# Mutating a nanobody against HycA

The target is the formate hydrogenlyase regulatory protein HycA from Actinomycetes.

Target sequence: MPISYEPDYRTDTIGTYDGGQFFGSVTATLEDGTGANSDWYRFKRWYAVLHRFDHDGGHLDSQLWFAGTSEHEAASIDKAQAWLDALPGRVFGDIAIKLFHVETDGHVFGLVDESELYDGQDHAELLPDDLGFDPPWDGLYDT

Starting nanobody, numbered sequentially along the chain: QVQLQESGGGLVQAGGSLRLSCAASGNYRSFRYSGWYRQAPGKEREFVAAISVGGKTNYADSVKGRFTISRDNAKNTVYLQMNSLKPEDTAVYYCASLLYDYWGQGTQVTVSS

Modelled complex:
């Protein structure tokens, strides 16, 4: 799965390092039913995220750090930046990775096939970041 | 930026029906958690209905049984079927993507007595 480096959008902390490829992000999870509460934004669960891959796009490991609810986004940014700064030979740029997932706190993190939810149309989703990928698989995504 | 665009609003007599649609413009193809809100003159914006990509729904008590939210994931489109409309349903209706806080410009619904 190609993923384009877009420093002004959602993929501003992805690239290569001495060990392979990486996908860094700060993202949040929501529970089903949160929309019924008008204060739903206060119940976002914020994470610092770093996924690491070999040079062929195979998943190696993931670092996932739960910072807290709505007011903890800044702590997640600081944590993610520390992880990115520790990557030897880090260069931001386009990546190409395989599907993968990990689970924490009842939520899926990863790049998953969600074609079943789209009436069998080919669709992959990066969760929980909510980046949608479709044919022709050109590295472009939507939110 | 991504823009959500509502359609289907208008003037209708009490007891009538309307169907609102919400479509994305630009490069917006993922729509995991979406909903409808409304704002009447002089009131705060209030929740109406929400739907997840998996089809789970939630409704405000004031519209439950009368309104139905649905989605077409392949088209990234969300619908609000509004039946048994009352004058108190008069408002501007906004479509929203809740994870990224994207909002439409709104569509006016006016229910005459």
């Amino acid at each position: 799965m190609p993923i384009s480096y877009e420093p002004d959008y959602r993929t501003d902390t992805i690239g290569t390092y001495d060990g392979g490829q990486f996908f860094g992000s700060v993202t949040a999870t929501l529970e089903d039913g949160t929309g019924a509460n008008s204060d739903w934004y206060r119940f976002k669960r914020w994470y610092a995220v770093l996924h690491r891959f070999d040079h062929d796009g195979g998943h190696l490991d993931s670092q996932l750090w739960f910072a807290g609810t709505s007011e903890h986004e800044a702590a997640s940014i600081d944590k993610a930046q520390a992880w990115l700064d520790a990557l030897p030979g880090r260069v931001f740029g386009d990546i190409a990775i395989k599907l993968f997932h990990v689970e924490t706190d009842g939520h899926v993190f990863g790049l998953v096939d969600e074609s079943e939810l789209y009436d069998g149309q080919d669709h992959a989703e990066l969760l929980p970041d909510d980046l949608g990928f479709d044919p022709p698989w050109d590295g472009l995504y939507d939110t | 930026q991504v823009q959500l665009q509502e359609s289907g609003g208008g003037l209708v007599q009490a007891g009538g029906s309307l169907r609102l649609s919400c479509a994305a413009s630009g490069n917006y193809r993922s729509f995991r958690y979406s909903g409808w809100y409304r704002q009447a003159p002089g009131k705060e914006r209030e929740f109406v209905a929400a739907i997840s990509v998996g089809g789970k729904t939630n409704y405000a008590d004031s519209v439950k049984g009368r309104f139905t939210i649905s989605r077409d994931n392949a088209k990234n489109t969300v619908y609000l079927q509004m039946n048994s409309l009352k004058p108190e349903d008069t408002a501007v209706y906004y479509c929203a993507s809740l994870l990224y806080d994207y909002w439409g410009q709104g569509t006016q619904v006016t229910v005459s007595s």

Every structure and binding outcome here is a computed prediction, not a measurement.

## 1. What does arginine in place of the binder's Tyr28 do?

The mutant scores about level with the template, the best design so far, which remains the starting nanobody. This CDR1 position trades an aromatic ring for a positive charge, but neither version is placed on HycA reliably enough to assign contacts.

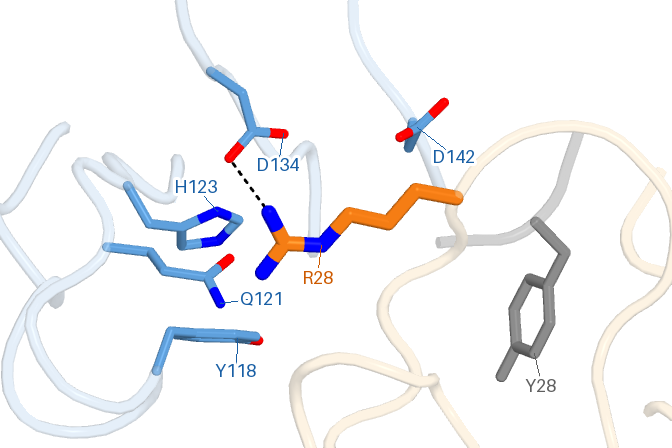
Arginine (orange) in place of Tyr28 (gray), with the old binder overlaid on the new pose and target Tyr118, Asp134 and Asp142 in blue. In every panel, a dashed line is a polar contact in that particular model; the description keeps to bonds found in a majority of the models.

## 2. What about leucine in place of Asn27 and glutamate in place of Leu98?

The pair is inferior by the score and is dropped. CDR1 gains a hydrophobic side chain while CDR3 swaps one for an acid. With no trustworthy pose, contacts cannot explain the decline.

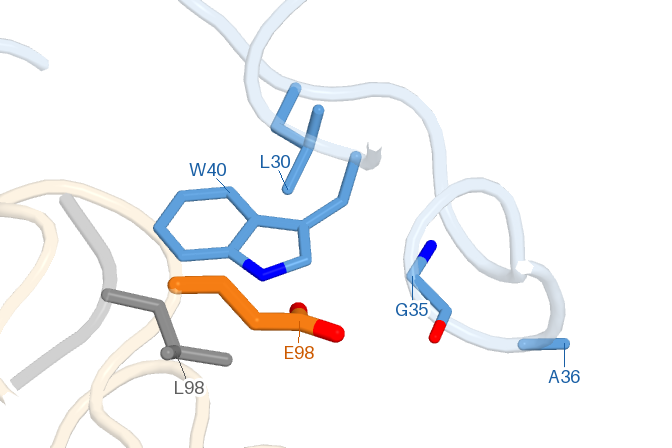
Glutamate in place of Leu98, with target Leu30, Gly35 and Trp40.

## 3. Does serine in place of Lys56 matter?

The score hardly moves, so the template stays. CDR2 loses a long, positive side chain, and the binder's placement remains uncertain.

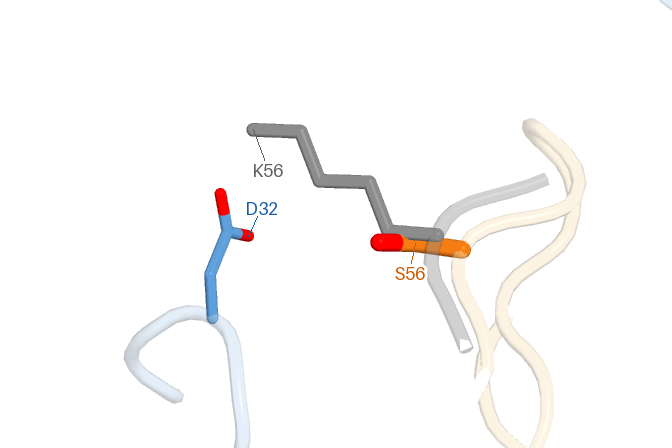
Serine in place of Lys56, with target Asp32.

## 4. How does asparagine fare in place of both Tyr28 and Arg32?

By the score, this mutant is inferior. Small neutral amides replace a ring and a charge in CDR1. Either loss could matter, but there is no dependable structure to consult.

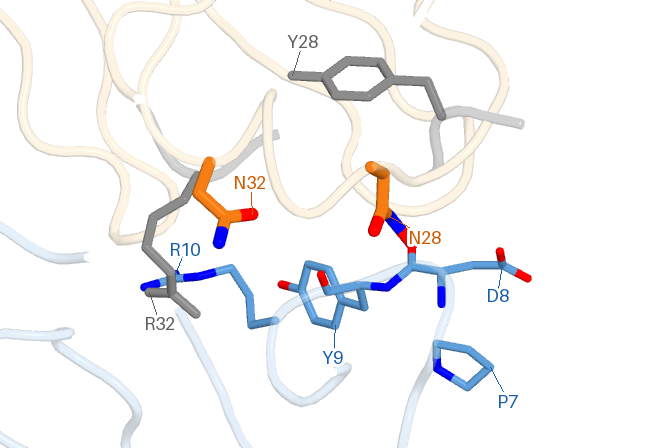
Asparagine in place of Tyr28 and Arg32, old binder overlaid on the new pose, with target Asp8, Tyr9 and Arg10.

## 5. What comes of glutamate in place of Ser30 and phenylalanine in place of Tyr100?

An inferior score leaves the template as it is. The mutations add an acid to CDR1 and remove a hydroxyl from CDR3, with the pose still unresolved.

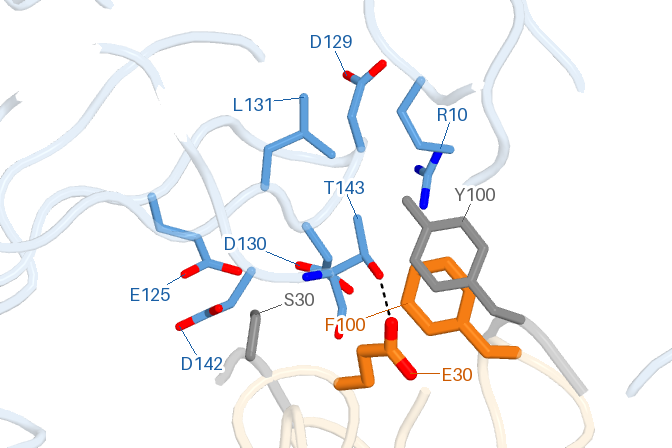
Glutamate in place of Ser30 and phenylalanine in place of Tyr100, with target Arg10, Asp130 and Thr143.

## 6. And lysine in place of Arg32, with phenylalanine in place of Lys56?

This combination also scores as inferior. CDR1 keeps its charge but loses arginine's broad hydrogen-bonding group, and CDR2 exchanges a charge for a ring. The models are too uncertain to show a cause.

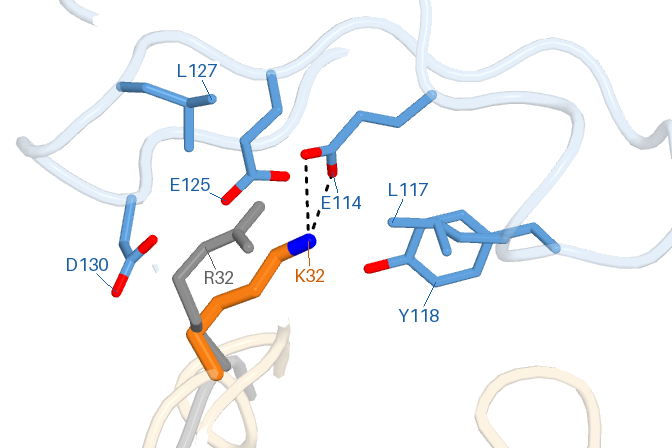
Lysine in place of Arg32, with target Glu114, Glu125 and Asp130.

## 7. What happens with arginine in place of Ser30?

Mutant and template are roughly tied, and serine stays. An extra positive charge in CDR1 does not settle where the binder sits.

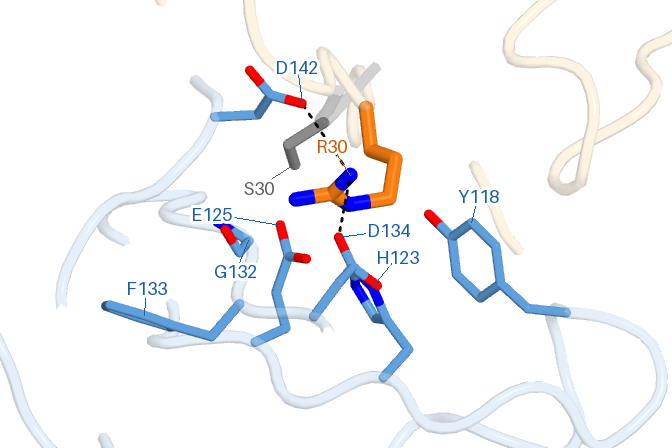
Arginine in place of Ser30, with target Glu125, Asp134 and Asp142.

## 8. How does phenylalanine do in place of both Ser30 and Tyr33?

It is inferior to the template by the score. Both CDR1 positions lose a hydroxyl and become more hydrophobic, though what they would touch is unclear.

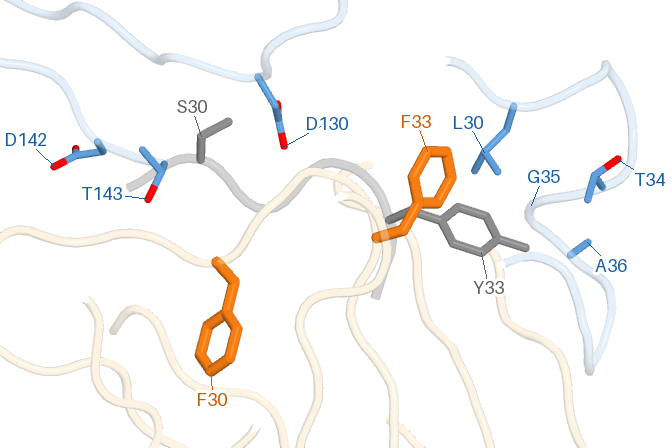
Phenylalanine in place of Ser30 and Tyr33, with target Leu30, Gly35 and Thr143.

## 9. What about lysine in place of Arg29 and tyrosine in place of Ser30?

The score is essentially unchanged, and neither is kept. CDR1 holds its charge and gains a ring without finding a convincing pose.

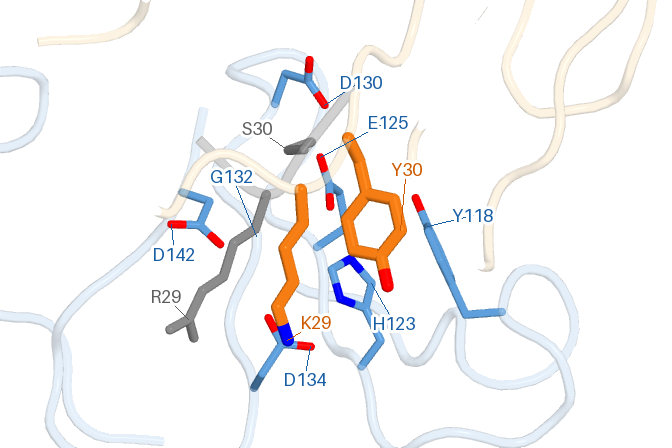
Lysine in place of Arg29 and tyrosine in place of Ser30, with target Tyr118, Glu125 and Asp142.

## 10. How does lysine in place of Arg29 pair with tryptophan in place of Val53?

Together they are inferior by the score. The bulky ring in CDR2 is a possible cause, but it is never tried alone and no reliable contacts back that guess.

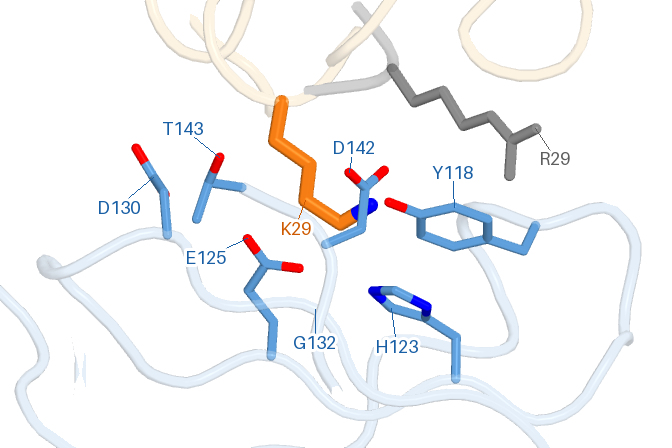
Lysine in place of Arg29, old binder overlaid on the new pose, with target Glu125, Asp130 and Asp142.

## 11. Does arginine in place of Lys56 change anything?

It scores on a par with the template, which stands. Lysine, serine and arginine look interchangeable at this CDR2 position, at least while the binder lacks a clear placement.

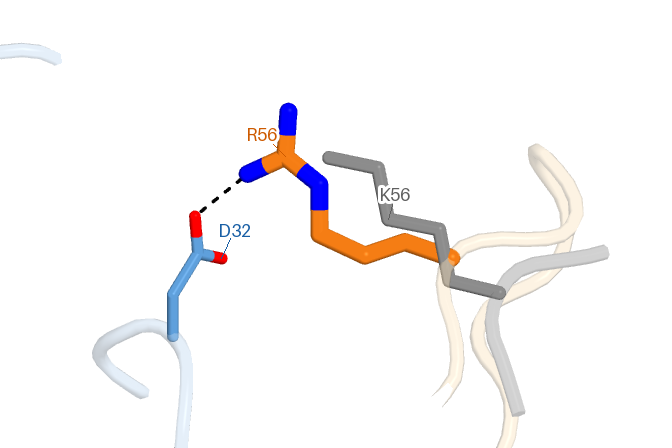
Arginine in place of Lys56, with target Asp32.

## 12. What does arginine in place of Tyr100 do?

The result is another near tie, so tyrosine remains. Exchanging this CDR3 ring for a charge leaves the pose in doubt.

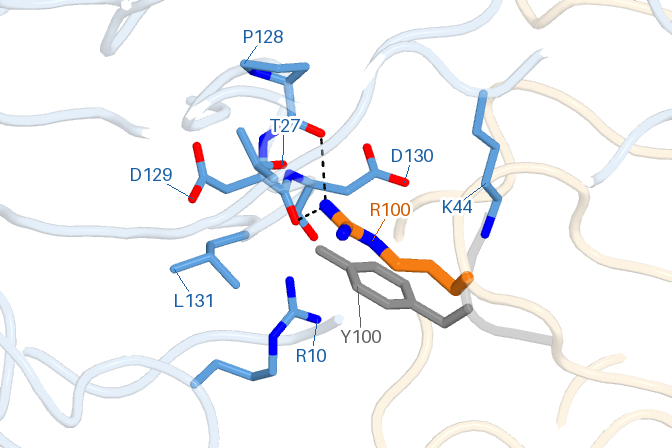
Arginine in place of Tyr100, with target Arg10, Asp129 and Asp130.

## 13. How does serine fare in place of Tyr102?

The score marks it as inferior, and the starting nanobody is still the template. CDR3 loses a large aromatic surface, but no credible interface shows why that matters.

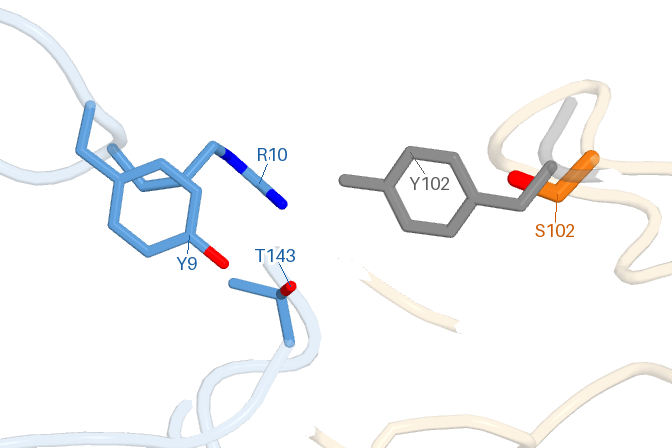
Serine in place of Tyr102, with target Tyr9, Arg10 and Thr143.

## 14. What comes of arginine in place of Gly54 and lysine in place of Leu99?

This mutant is superior by the score and becomes the template. It also has a pose clear enough to interpret. In CDR2, where glycine offered no side chain, Arg54 forms a salt bridge with target Glu114 and rests against target Leu117.

In CDR3, Lys99 forms a salt bridge with target Asp130, hydrogen-bonds to the backbone of target Ala28 and Pro128, and lies against that alanine. Its own backbone bonds to target Lys44. Long, positive side chains seem to suit this acidic surface, though the credit cannot be divided between them.

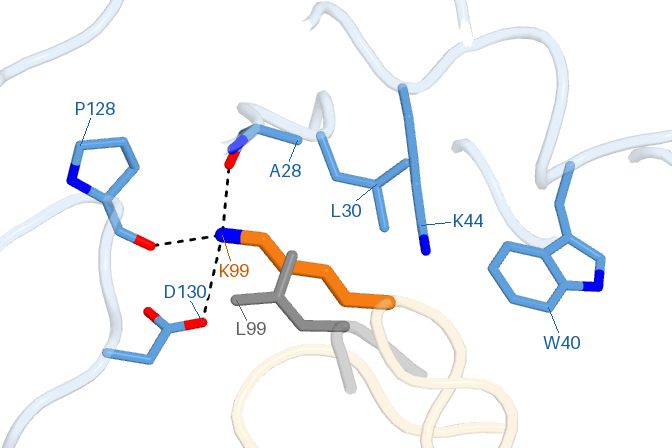
Lysine in place of Leu99, with target Ala28, Lys44, Pro128 and Asp130.

## 15. What about arginine in place of Tyr28 and isoleucine in place of Leu98?

By the score the pair is far superior, and both join the template. In CDR3, Leu98 touched target Trp40. Ile98 keeps that contact, adds one with target Gly35, and hydrogen-bonds to the tryptophan through its own backbone. Isoleucine branches closer to the main chain, which may fit this patch better.

In CDR1, Tyr28 lay against target Asp142, whereas Arg28 lies against target Tyr9. The binder's Arg29 meanwhile loses its salt bridge with target Asp134 and its packing against Asp142. Arg28 alone made little difference in mutant 1, but that was on another template, so the gain cannot be assigned to isoleucine.

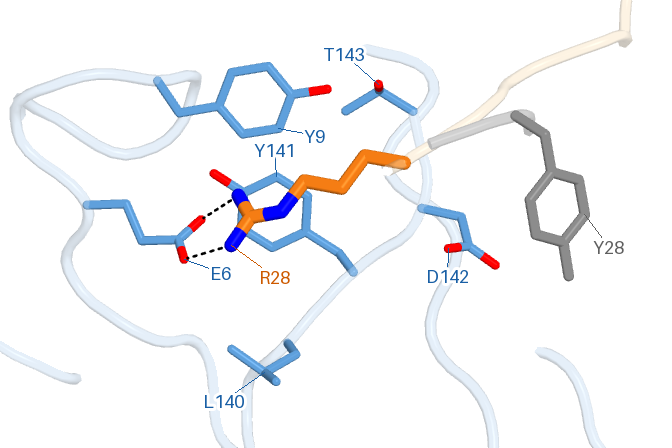
Arginine in place of Tyr28, old binder overlaid on the new pose, with target Tyr9 and Asp142.

## 16. What happens with leucine in place of Lys99 and arginine in place of Tyr100?

The mutant is far inferior by the score and is discarded. In CDR3, Leu99 nestles against target Leu30 and Trp40, but lysine's hydrogen bonds and its salt bridge with target Asp130 are gone. Tyr100 had covered and hydrogen-bonded to that same aspartate, and bonded to the backbone of target Asp129. Arg100 instead sits near target Arg10, another positive charge.

The binder's Asp101 also loses touch with target Trp40. Lost polar contacts and charge repulsion could both contribute, and this mutant does not separate them.

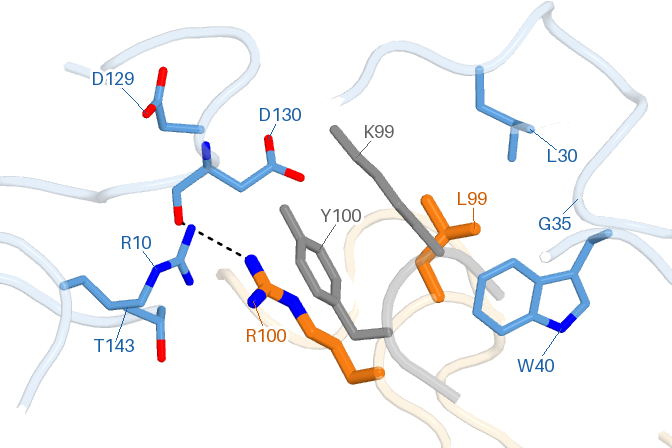
Leucine in place of Lys99 and arginine in place of Tyr100, with target Arg10, Trp40 and Asp130.

## 17. What does serine in place of Arg29 do?

Serine proves superior by the score and is carried forward. Arg29 only grazed target Asp142 and Thr143. Ser29 hydrogen-bonds to target Glu125 and the backbone of Gly132, and fits against target Asp130 and Thr143.

Its CDR1 neighbours gain too: Asn27 meets target Thr143, and Arg28 meets target Tyr118. The small side chain probably lets the loop settle closer, outweighing a charge that had no salt-bridge partner.

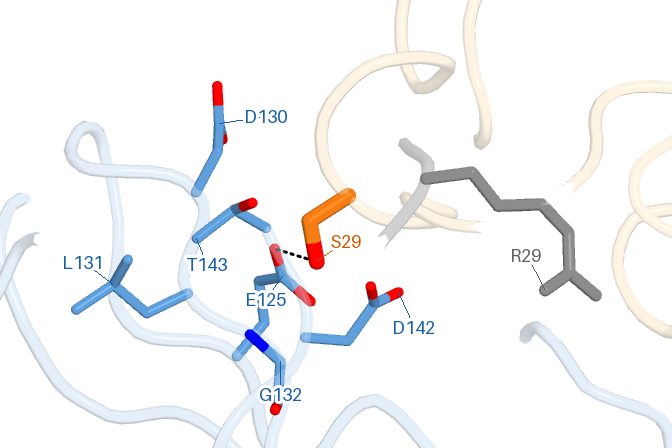
Serine in place of Arg29, old binder overlaid on the new pose, with target Glu125, Asp130, Gly132 and Thr143.

## 18. How does tyrosine fare in place of Ser30?

It comes out about even, so the template keeps serine. Ser30 bonds to the backbone of target Thr143 through both its main chain and its hydroxyl. Tyr30 instead leans on and hydrogen-bonds to target Arg10, while the binder's Asn27 and Ser29 lose contact with that threonine. CDR1's gains and losses appear to cancel.

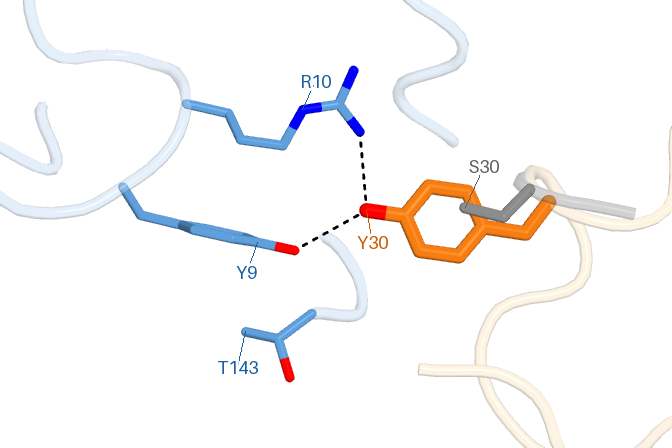
Tyrosine in place of Ser30, with target Tyr9, Arg10 and Thr143.

## What does HycA want from a binder?

The best design is mutant 17, which carries Arg28, Ser29, Arg54, Ile98 and Lys99. It is far superior to the start by the score, and its interface is predicted with moderate confidence.

Final sequence: QVQLQESGGGLVQAGGSLRLSCAASGNRSSFRYSGWYRQAPGKEREFVAAISVRGKTNYADSVKGRFTISRDNAKNTVYLQMNSLKPEDTAVYYCASIKYDYWGQGTQVTVSS

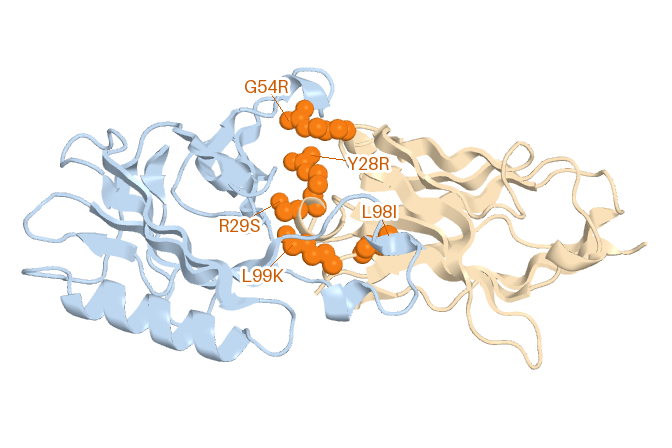
The final complex, with the target pale blue, the binder pale orange and side chains that differ from the start as orange spheres.

The predictions favor positive side chains that reach specific target acids. In the final model, the binder's Arg54 pairs with target Glu114 and Glu116, Lys99 with target Asp130, and Arg28 with target Asp134. The unchanged Arg32 bridges to target Glu114, Glu125 and Asp130.

Around those charges, they favor a branched hydrophobic residue at binder position 98, against target Gly35 and Trp40, and a small hydrogen-bonding residue at position 29. The binder's tyrosines combine packing with hydrogen bonds, Tyr100 at target Asp130 and Tyr33 around target Leu30 and Gly35. Of the retained mutations, only Ser29 shows its benefit in isolation, while position 30 accepts either serine or tyrosine.

The predictions argue against adding positive charge indiscriminately. Avoid a bulky arginine at binder position 29, and above all the combination of Leu99 and Arg100, which gives up CDR3's bonds to target Asp130 and puts a like charge beside target Arg10.